# Side-chain swaps in a minibinder for methyltransferase tpcH

A tryptophan at the end of a β-strand marks this binding site on methyltransferase tpcH from Colletotrichum. All structures here were modeled, so every effect on binding is a prediction rather than a measurement.

Target sequence: MFRILKPGGRLATSTWAFEGWVPGTFEALTNLSLPNQKPVAWPQESCQLTRIWSPGMWDSDYFTAAMYKNVGFKDVRPDVVSDPVLFHSPEQFCAVYQGLQFSVVEKYWSKEEKEKLTPRLAETFTKYLRKKHNGDPFGFERSFVVCSGTKPLK

Starting 70-residue binder: SDDIGVIFDKDGKVKLIDVKKDLKKYDPDDVELLYDDGKGVKIYEVKIDKYTVIIIHSPGMNIAAMYDDN

A model of the two together, with the target as the first chain:
């Protein structure tokens, strides 16, 4: 990105700093498996999720700022932005996060697990979340690393 | 999938946006979808005053580049 940006041009990035839904979804899947096999693979902590797509420590504002500076950006401004999310039902949670959930499945699950167990994901999560929260609305912390920099004029 | 991305506003400030909801608030003539791989990666071009903002929306990393070509 730095090379294709014009002098004086600006770059911004956002990456996940924390996704609070990850530990609960890991817990919900502890008994999901093919017959006589280990439970399906899933991230235990938020940092494991972010590293699926972004090698390195892009969930760190310090790391992200250092990468900007090493490439040659000036006026580097790292920040962590909180954007918590509220759900009125487990079904709403599944609808909002379905794409991320399927991306985890694509990364970690075998072909047979994908075919046989993916259809059970929504039910597994909704049963767990409904029991955990007694049918009440619930929320998750989430935050993003947001960083920006300016390409020098020279 | 996660609809949260990043943009520069007209004042040059960095903001998180919901790509699905917030790009609709711009004039349709100012927003162009340049690329879509059908797997979660999309590239938009957004005209904001005198600036051009290129947005790359992808799982795990979102990018905005702003420059004044005029």
């Amino acid at each position: 990105m730095f090379r294709i940006l014009k002098p004086g041009g600006r770059l911004a990035t956002s990456t996940w700093a924390f996704e609070g839904w990850v530990p609960g979804t890991f817990e919900a899947l502890t008994n999901l498996s093919l017959p006589n096999q280990k439970p399906v693979a899933w991230p235990q902590e938020s940092c494991q999720l972010t590293r699926i797509w972004s090698p390195g420590m892009w969930d760190s504002d310090y790391f992200t700022a250092a990468m900007y500076k090493n490439v040659g950006f000036k006026d580097v401004r790292p920040d962590v932005v909180s954007d918590p999310v509220l759900f009125h039902s487990p079904e709403q949670f599944c609808a909002v996060y379905q794409g991320l959930q399927f991306s985890v499945v694509e990364k970690y699950w075998s072909k047979e697990e994908k075919e046989k167990l993916t259809p059970r994901l929504a039910e597994t999560f909704t049963k767990y979340l409904r029991k955990k929260h007694n049918g009440d609305p619930f929320g998750f912390e989430r935050s993003f690393v947001v960083c920006s920099g300016t390409k020098p004029l020279k | 999938s996660d609809d949260i991305g990043v943009i520069f506003d007209k004042d040059g400030k960095v903001k998180l946006i919901d790509v699905k909801k917030d790009l609709k608030k711009y004039d349709p003539d100012d927003v162009e979808l340049l690329y879509d791989d059908g797997k979660g990666v999309k590239i938009y071009e957004v005209k904001i005053d005198k600036y051009t903002v290129i947005i790359i929306h992808s799982p795990g990393m979102n990018i905005a580049a702003m420059y004044d070509d005029n």

The binder's Asn62, Ala64 and Met66 made backbone hydrogen bonds along the target strand from Arg10 to Ser14. Each variant was built on the template, the best design so far. Below, residues belong to the binder unless marked as the target's.

## Aspartate in place of Phe8, leucine in place of Pro59, lysine in place of Gly60, tyrosine in place of Ile63

The strand residues Phe8 and Ile63 covered target Arg10 to Ala12 and target Met1 and Leu11, respectively. In a loop, Pro59 met target Trp53 and Gly60 hydrogen-bonded to target Ser54.

Predicted affinity decreased sharply, and no reliable pose emerged. Burying a charge or disturbing the proline-glycine loop could each explain this.

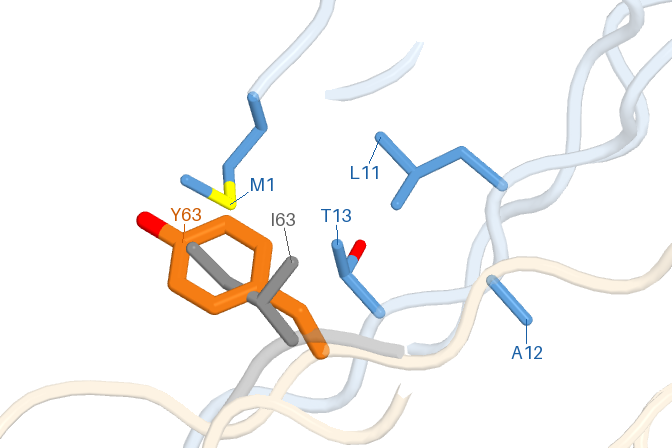
Tyrosine in place of Ile63 near target Met1 and Leu11, with the old side chain gray, the new one orange and target residues blue. The close-ups each come from a single predicted structure, whose polar contacts are dashed; the text counts only contacts that most of the models share.

## Threonine in place of Ile54, phenylalanine in place of Met61

Ile54 had no lasting target contact, while Met61, on the pairing strand, lay against target Thr15 and Trp58.

This variant was predicted to bind better and became the template. Phe61 kept the same partners, and Ser1 gained hydrogen bonds to target Tyr97 and Arg142. A rigid ring may fill the space better than methionine, though Thr54, which made no steady contact, could also have contributed.

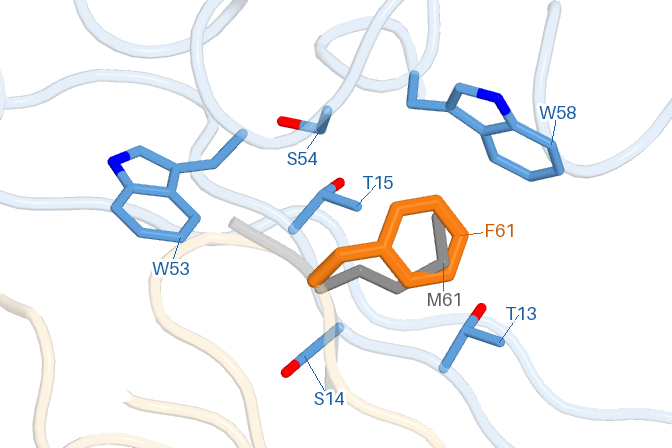
Phenylalanine in place of Met61, beside target Thr15 and Trp58.

## Leucine in place of Phe8, Pro59 and Met66, glutamate in place of Ala64

Phe8 covered target Arg10 to Ala12, and Pro59 touched target Trp16 and Trp53. Ala64 and Met66 paired with target Ala12 and Arg10.

The variant was predicted to bind far worse, without a dependable pose. A long, charged glutamate within the strand pairing was one plausible cause.

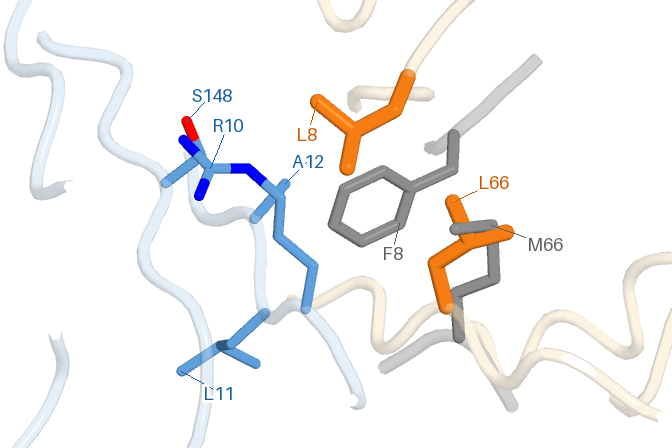
Leucine in place of Phe8 and Met66, near target Arg10, Leu11 and Ala12.

## Leucine in place of Asp2 and Met66, arginine in place of Leu16, valine in place of Phe61

Asp2 touched target Leu100, and Met66 target Arg10. Leu16 rested on target Val81, Phe144 and Val146, and Phe61 on target Thr15 and Trp58.

A large decrease in predicted affinity followed, and the binder could not be placed with confidence. Arginine probably suited the nonpolar patch poorly, but was not tested alone.

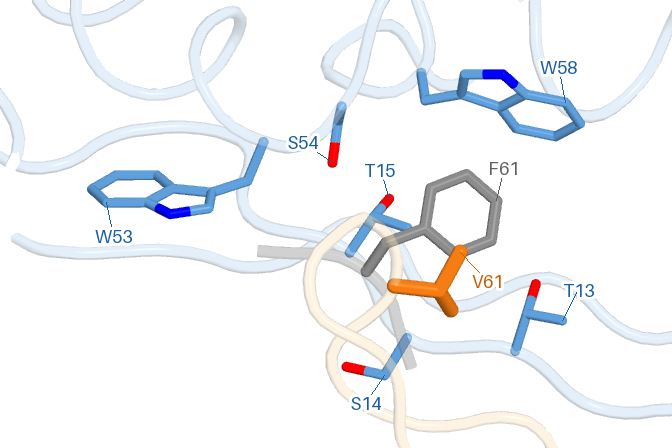
Valine in place of Phe61, near target Thr15 and Trp58.

## Asparagine in place of Val14, methionine in place of Phe61

Val14, on the second strand, touched target Ala12 and Val146. Phe61 lay against target Thr15 and Trp58.

Predicted affinity decreased. Asn14 hydrogen-bonded to target Ser148 but left target Ala12, while Met61 kept the ring's partners. The cost may have come from a polar amide on a nonpolar surface, the lost ring, or both.

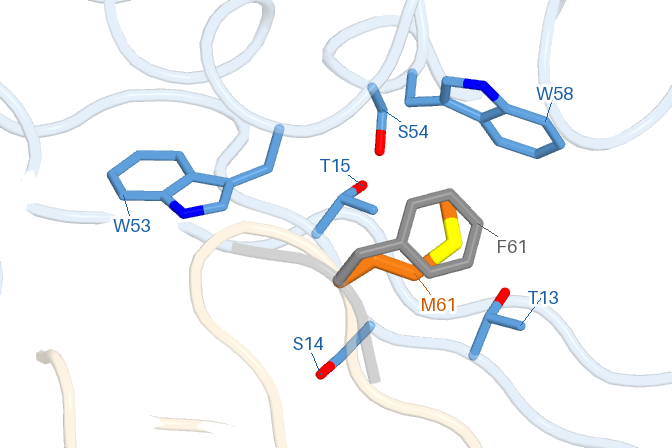
Methionine in place of Phe61, beside target Thr15 and Trp58.

## Tyrosine in place of Ser1, serine in place of Ala64

The terminal Ser1 hydrogen-bonded to target Trp16, Glu19, Tyr97 and Arg142. Ala64 paired with target Ala12.

This pair was predicted to bind much worse. Ser64 preserved the pairing, but Tyr1 only grazed target Val96 and Gly99. The ring may have been too large for serine's polar niche, although Ser64 could share the blame.

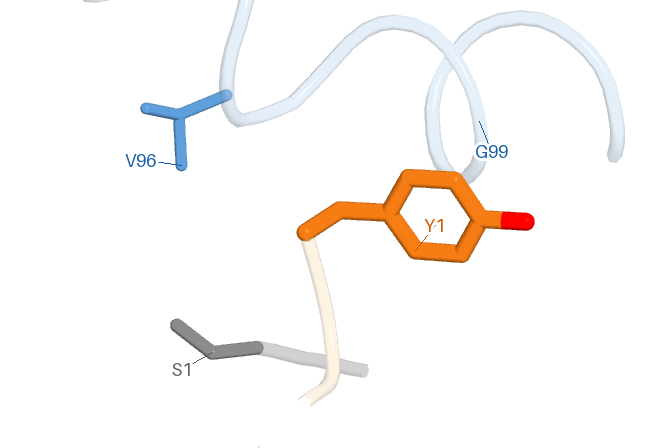
Tyrosine in place of Ser1 near target Val96 and Gly99, with the old binder superimposed on the new pose.

## Asparagine in place of Tyr67

Tyr67, near the end of the pairing strand, had no persistent target contact in the template.

Predicted affinity increased, and this variant became the template. Asn67 nestled against target Leu5 and Lys6 and hydrogen-bonded to the latter's backbone, while Asp68 also gained a bond to that lysine. The short amide apparently fastened the strand's end to the target loop.

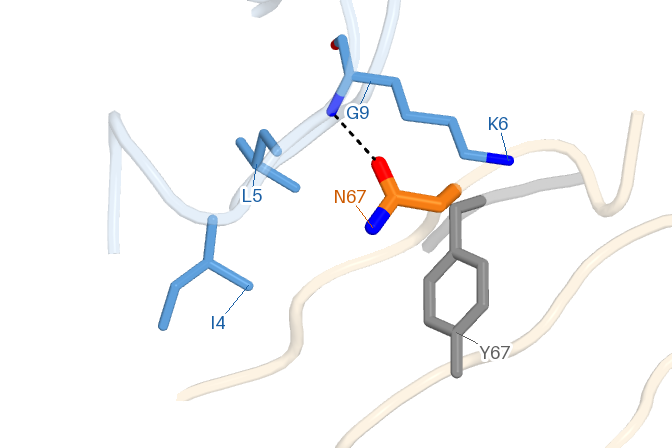
Asparagine in place of Tyr67, beside target Ile4, Leu5 and Lys6.

## Leucine in place of Phe8

Phe8 still lay across target Arg10, Leu11 and Ala12.

Predicted affinity was essentially unchanged, so the template stayed. Leu8 reached the same residues, suggesting that nonpolar bulk sufficed without a ring, and that this swap alone did not explain the earlier loss in the variant that included it.

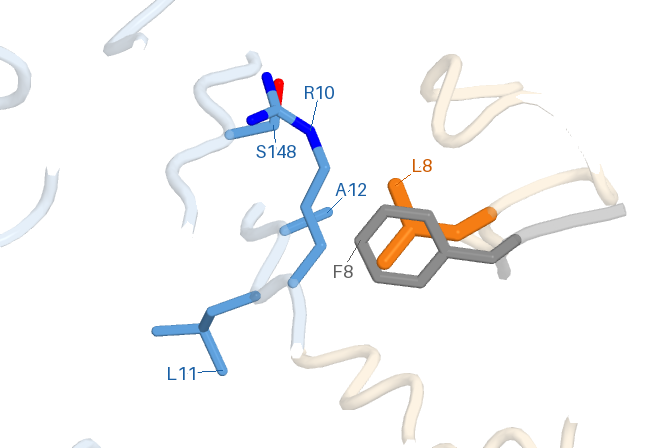
Leucine in place of Phe8, over target Arg10, Leu11 and Ala12.

## Tyrosine in place of Asp2, isoleucine in place of Val41

Asp2, in the N-terminal loop, touched target Leu100. Strand residue Val41 had no regular target partner.

The variant was predicted to bind about equally well and was not kept. Tyr2 contacted target Trp16, Glu19, Tyr97 and Leu100, hydrogen-bonding to the tryptophan and glutamate, while Ile41 stayed clear. The contacts did not explain the lack of gain.

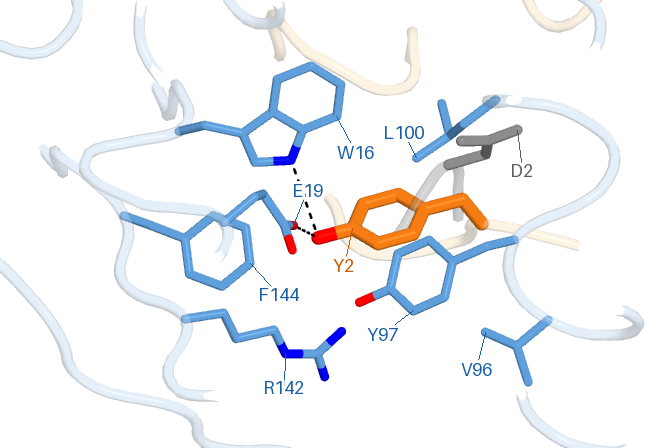
Tyrosine in place of Asp2, among target Trp16, Glu19, Tyr97 and Leu100.

## Aspartate in place of Lys25

Lys25 sat in the binder's helix, away from the target.

Reversing its charge left predicted affinity about the same, and the template stood. Asp25 was probably too remote to matter.

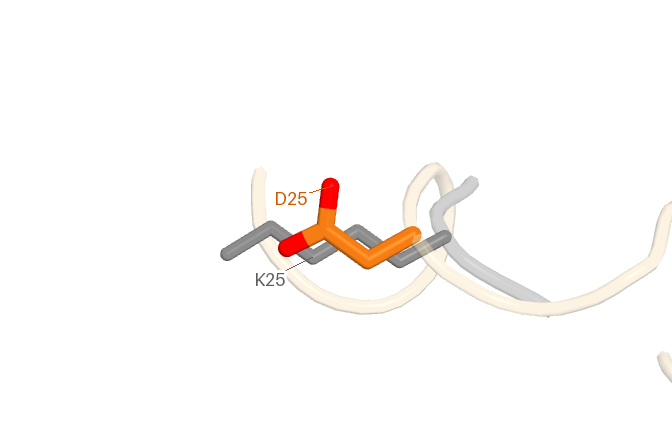
Aspartate in place of Lys25, with no target residue near enough to draw.

## Methionine in place of Ile56

Strand residue Ile56 only brushed target Met1.

No appreciable change in predicted affinity resulted, and the swap was dropped. Met56 lost that faint contact, which had likely contributed little.

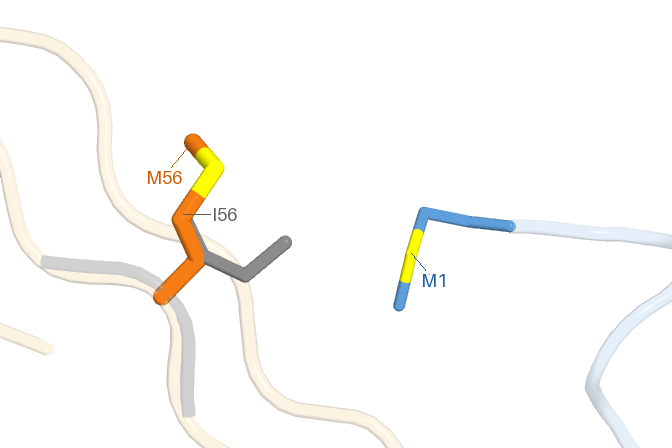
Methionine in place of Ile56, near target Met1.

## Tyrosine in place of Asp2, glutamine in place of Ile4, isoleucine in place of Val6, serine in place of Pro28

Asp2 touched target Leu100. On the first strand, Ile4 met target Phe144 and Val6 covered target Ala12 to Ser14. Pro28 lay in a loop off the interface.

Together these swaps increased predicted affinity, giving a new template. Tyr2 regained the contacts seen earlier and added hydrogen bonds to target Arg142 and the backbone of target Val96. Gln4 also bonded to that arginine while still touching target Phe144. Ile6 kept valine's partners, and Ser28 had none. Since Tyr2 had brought no gain alongside Ile41, it may have needed its new neighbors.

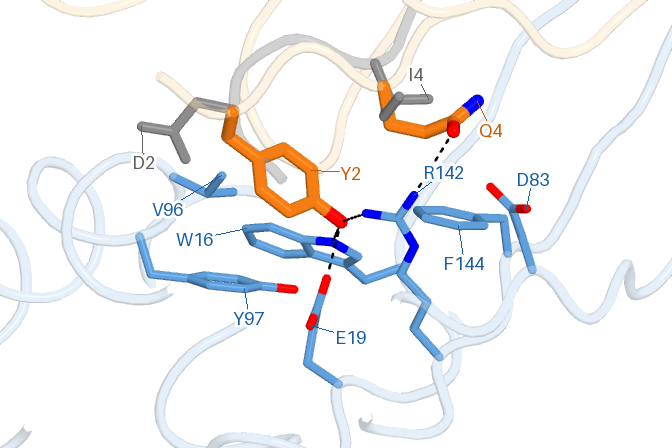
Tyrosine in place of Asp2 and glutamine in place of Ile4, near target Trp16, Glu19, Arg142 and Phe144.

## Tyrosine in place of Gln4

Gln4 hydrogen-bonded to target Arg142 and leaned on target Phe144.

The variant was predicted to bind worse. Tyr4 touched target Asp83 instead, and Tyr2 lost its hold on target Trp16. The bulky ring seemed to unsettle an arrangement that the slimmer amide supported.

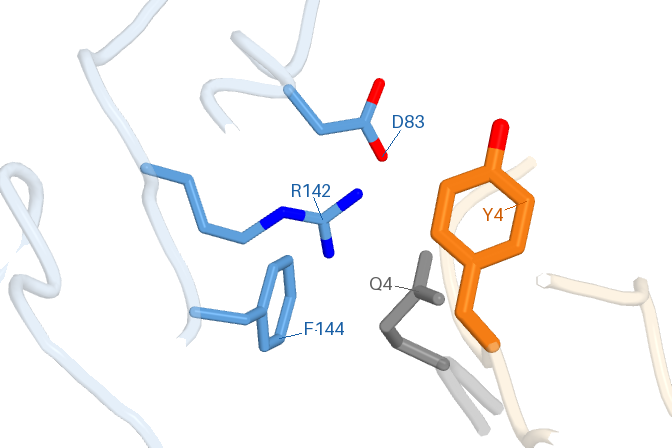
Tyrosine in place of Gln4, near target Asp83, Arg142 and Phe144.

## Alanine in place of Leu16, phenylalanine in place of Ser58

Both were strand residues: Leu16 now touched target Val81 and Asp83, and Ser58 target Trp53.

Predicted affinity decreased steeply. Neither replacement kept a steady target contact, and Tyr2 lost its bond to target Trp16. Alanine was probably too short to reach, and phenylalanine perhaps too large to fit, but their effects were not separated.

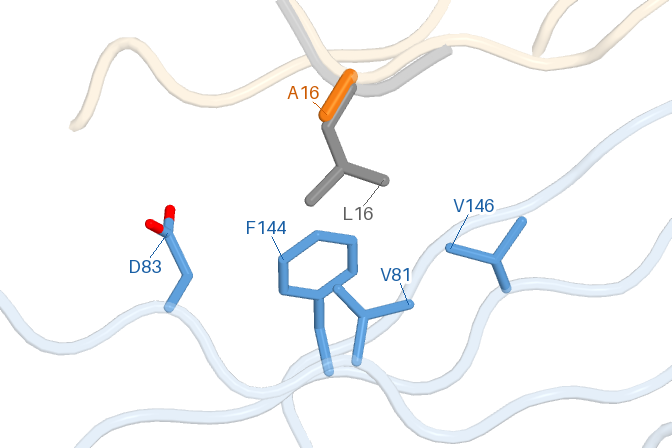
Alanine in place of Leu16, near target Val81, Asp83, Phe144 and Val146.

## Valine in place of Tyr2

Tyr2 hydrogen-bonded to target Trp16, Glu19, Val96 and Arg142, and rested against target Tyr97 and Leu100.

With valine, predicted affinity decreased. Val2 touched target Val85, Val96, Tyr97 and Arg142 without hydrogen bonds, and Gln4 lost the arginine. In this template, tyrosine's reach and hydroxyl apparently helped organize the N-terminus.

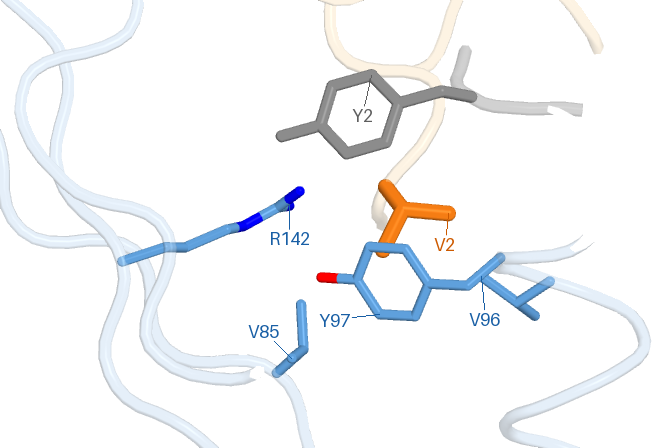
Valine in place of Tyr2 near target Val85, Val96, Tyr97 and Arg142, with the old binder superimposed on the new pose.

## Phenylalanine in place of Ile6, tyrosine in place of Phe8, histidine in place of Asn62, methionine in place of Ile63

Ile6 and Phe8 together covered target Arg10 to Ser14. Asn62 bonded to target Ser14 through both backbone and side chain, and Ile63 touched target Met1.

The combination was predicted to bind far worse. Phe6 and Tyr8 kept their partners, with Tyr8 adding hydrogen bonds to the target backbone. His62 retained only the backbone bond, Met63 moved to target Leu11 and Thr13, and Tyr2 lost its bonds to target Trp16 and Glu19. Extra bulk along the strand may have displaced the N-terminus.

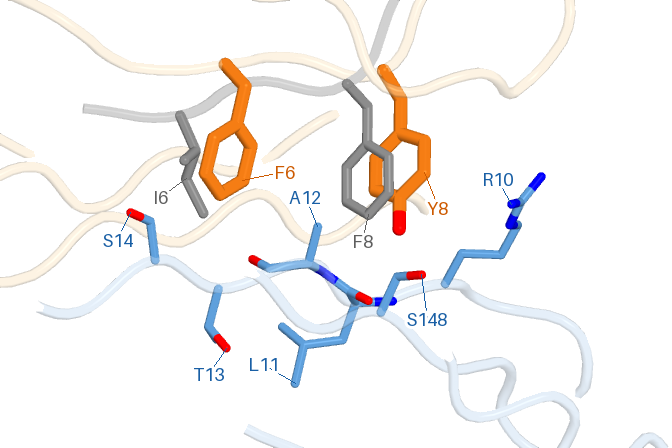
Tyrosine in place of Phe8 and phenylalanine in place of Ile6, along target Arg10 to Ser14.

## What the target favored

The best design carried Tyr2, Gln4, Ile6, Ser28, Thr54, Phe61 and Asn67. It had a confidently modeled interface and was predicted to bind far better than the starting binder.

Final sequence: SYDQGIIFDKDGKVKLIDVKKDLKKYDSDDVELLYDDGKGVKIYEVKIDKYTVTIIHSPGFNIAAMNDDN

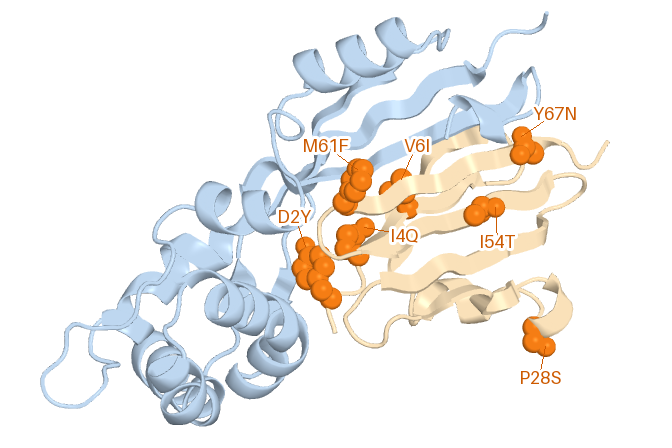
The final complex, with the target pale blue, the binder pale orange and side chains that differ from the start as orange spheres.

The predictions favored a binder strand paired with target Arg10 to Ser14 through Asn62, Ala64 and Met66, and secured at its end by a short amide at position 67. Alongside it, they favored nonpolar side chains at positions 6, 8, 14, 16, 61 and 63, with leucine or phenylalanine serving equally at 8. Near target Trp16, Glu19 and Arg142, the preferred arrangement was a small Ser1, a hydrogen-bonding Tyr2 and a slender, polar Gln4.

The clearest swaps to avoid were valine at position 2 and tyrosine at 4. Evidence from combined swaps also argued against charges at 8, 16 or 64, bulky rings at 1 or 58, shortening Leu16, and altering the Pro59-Gly60 loop.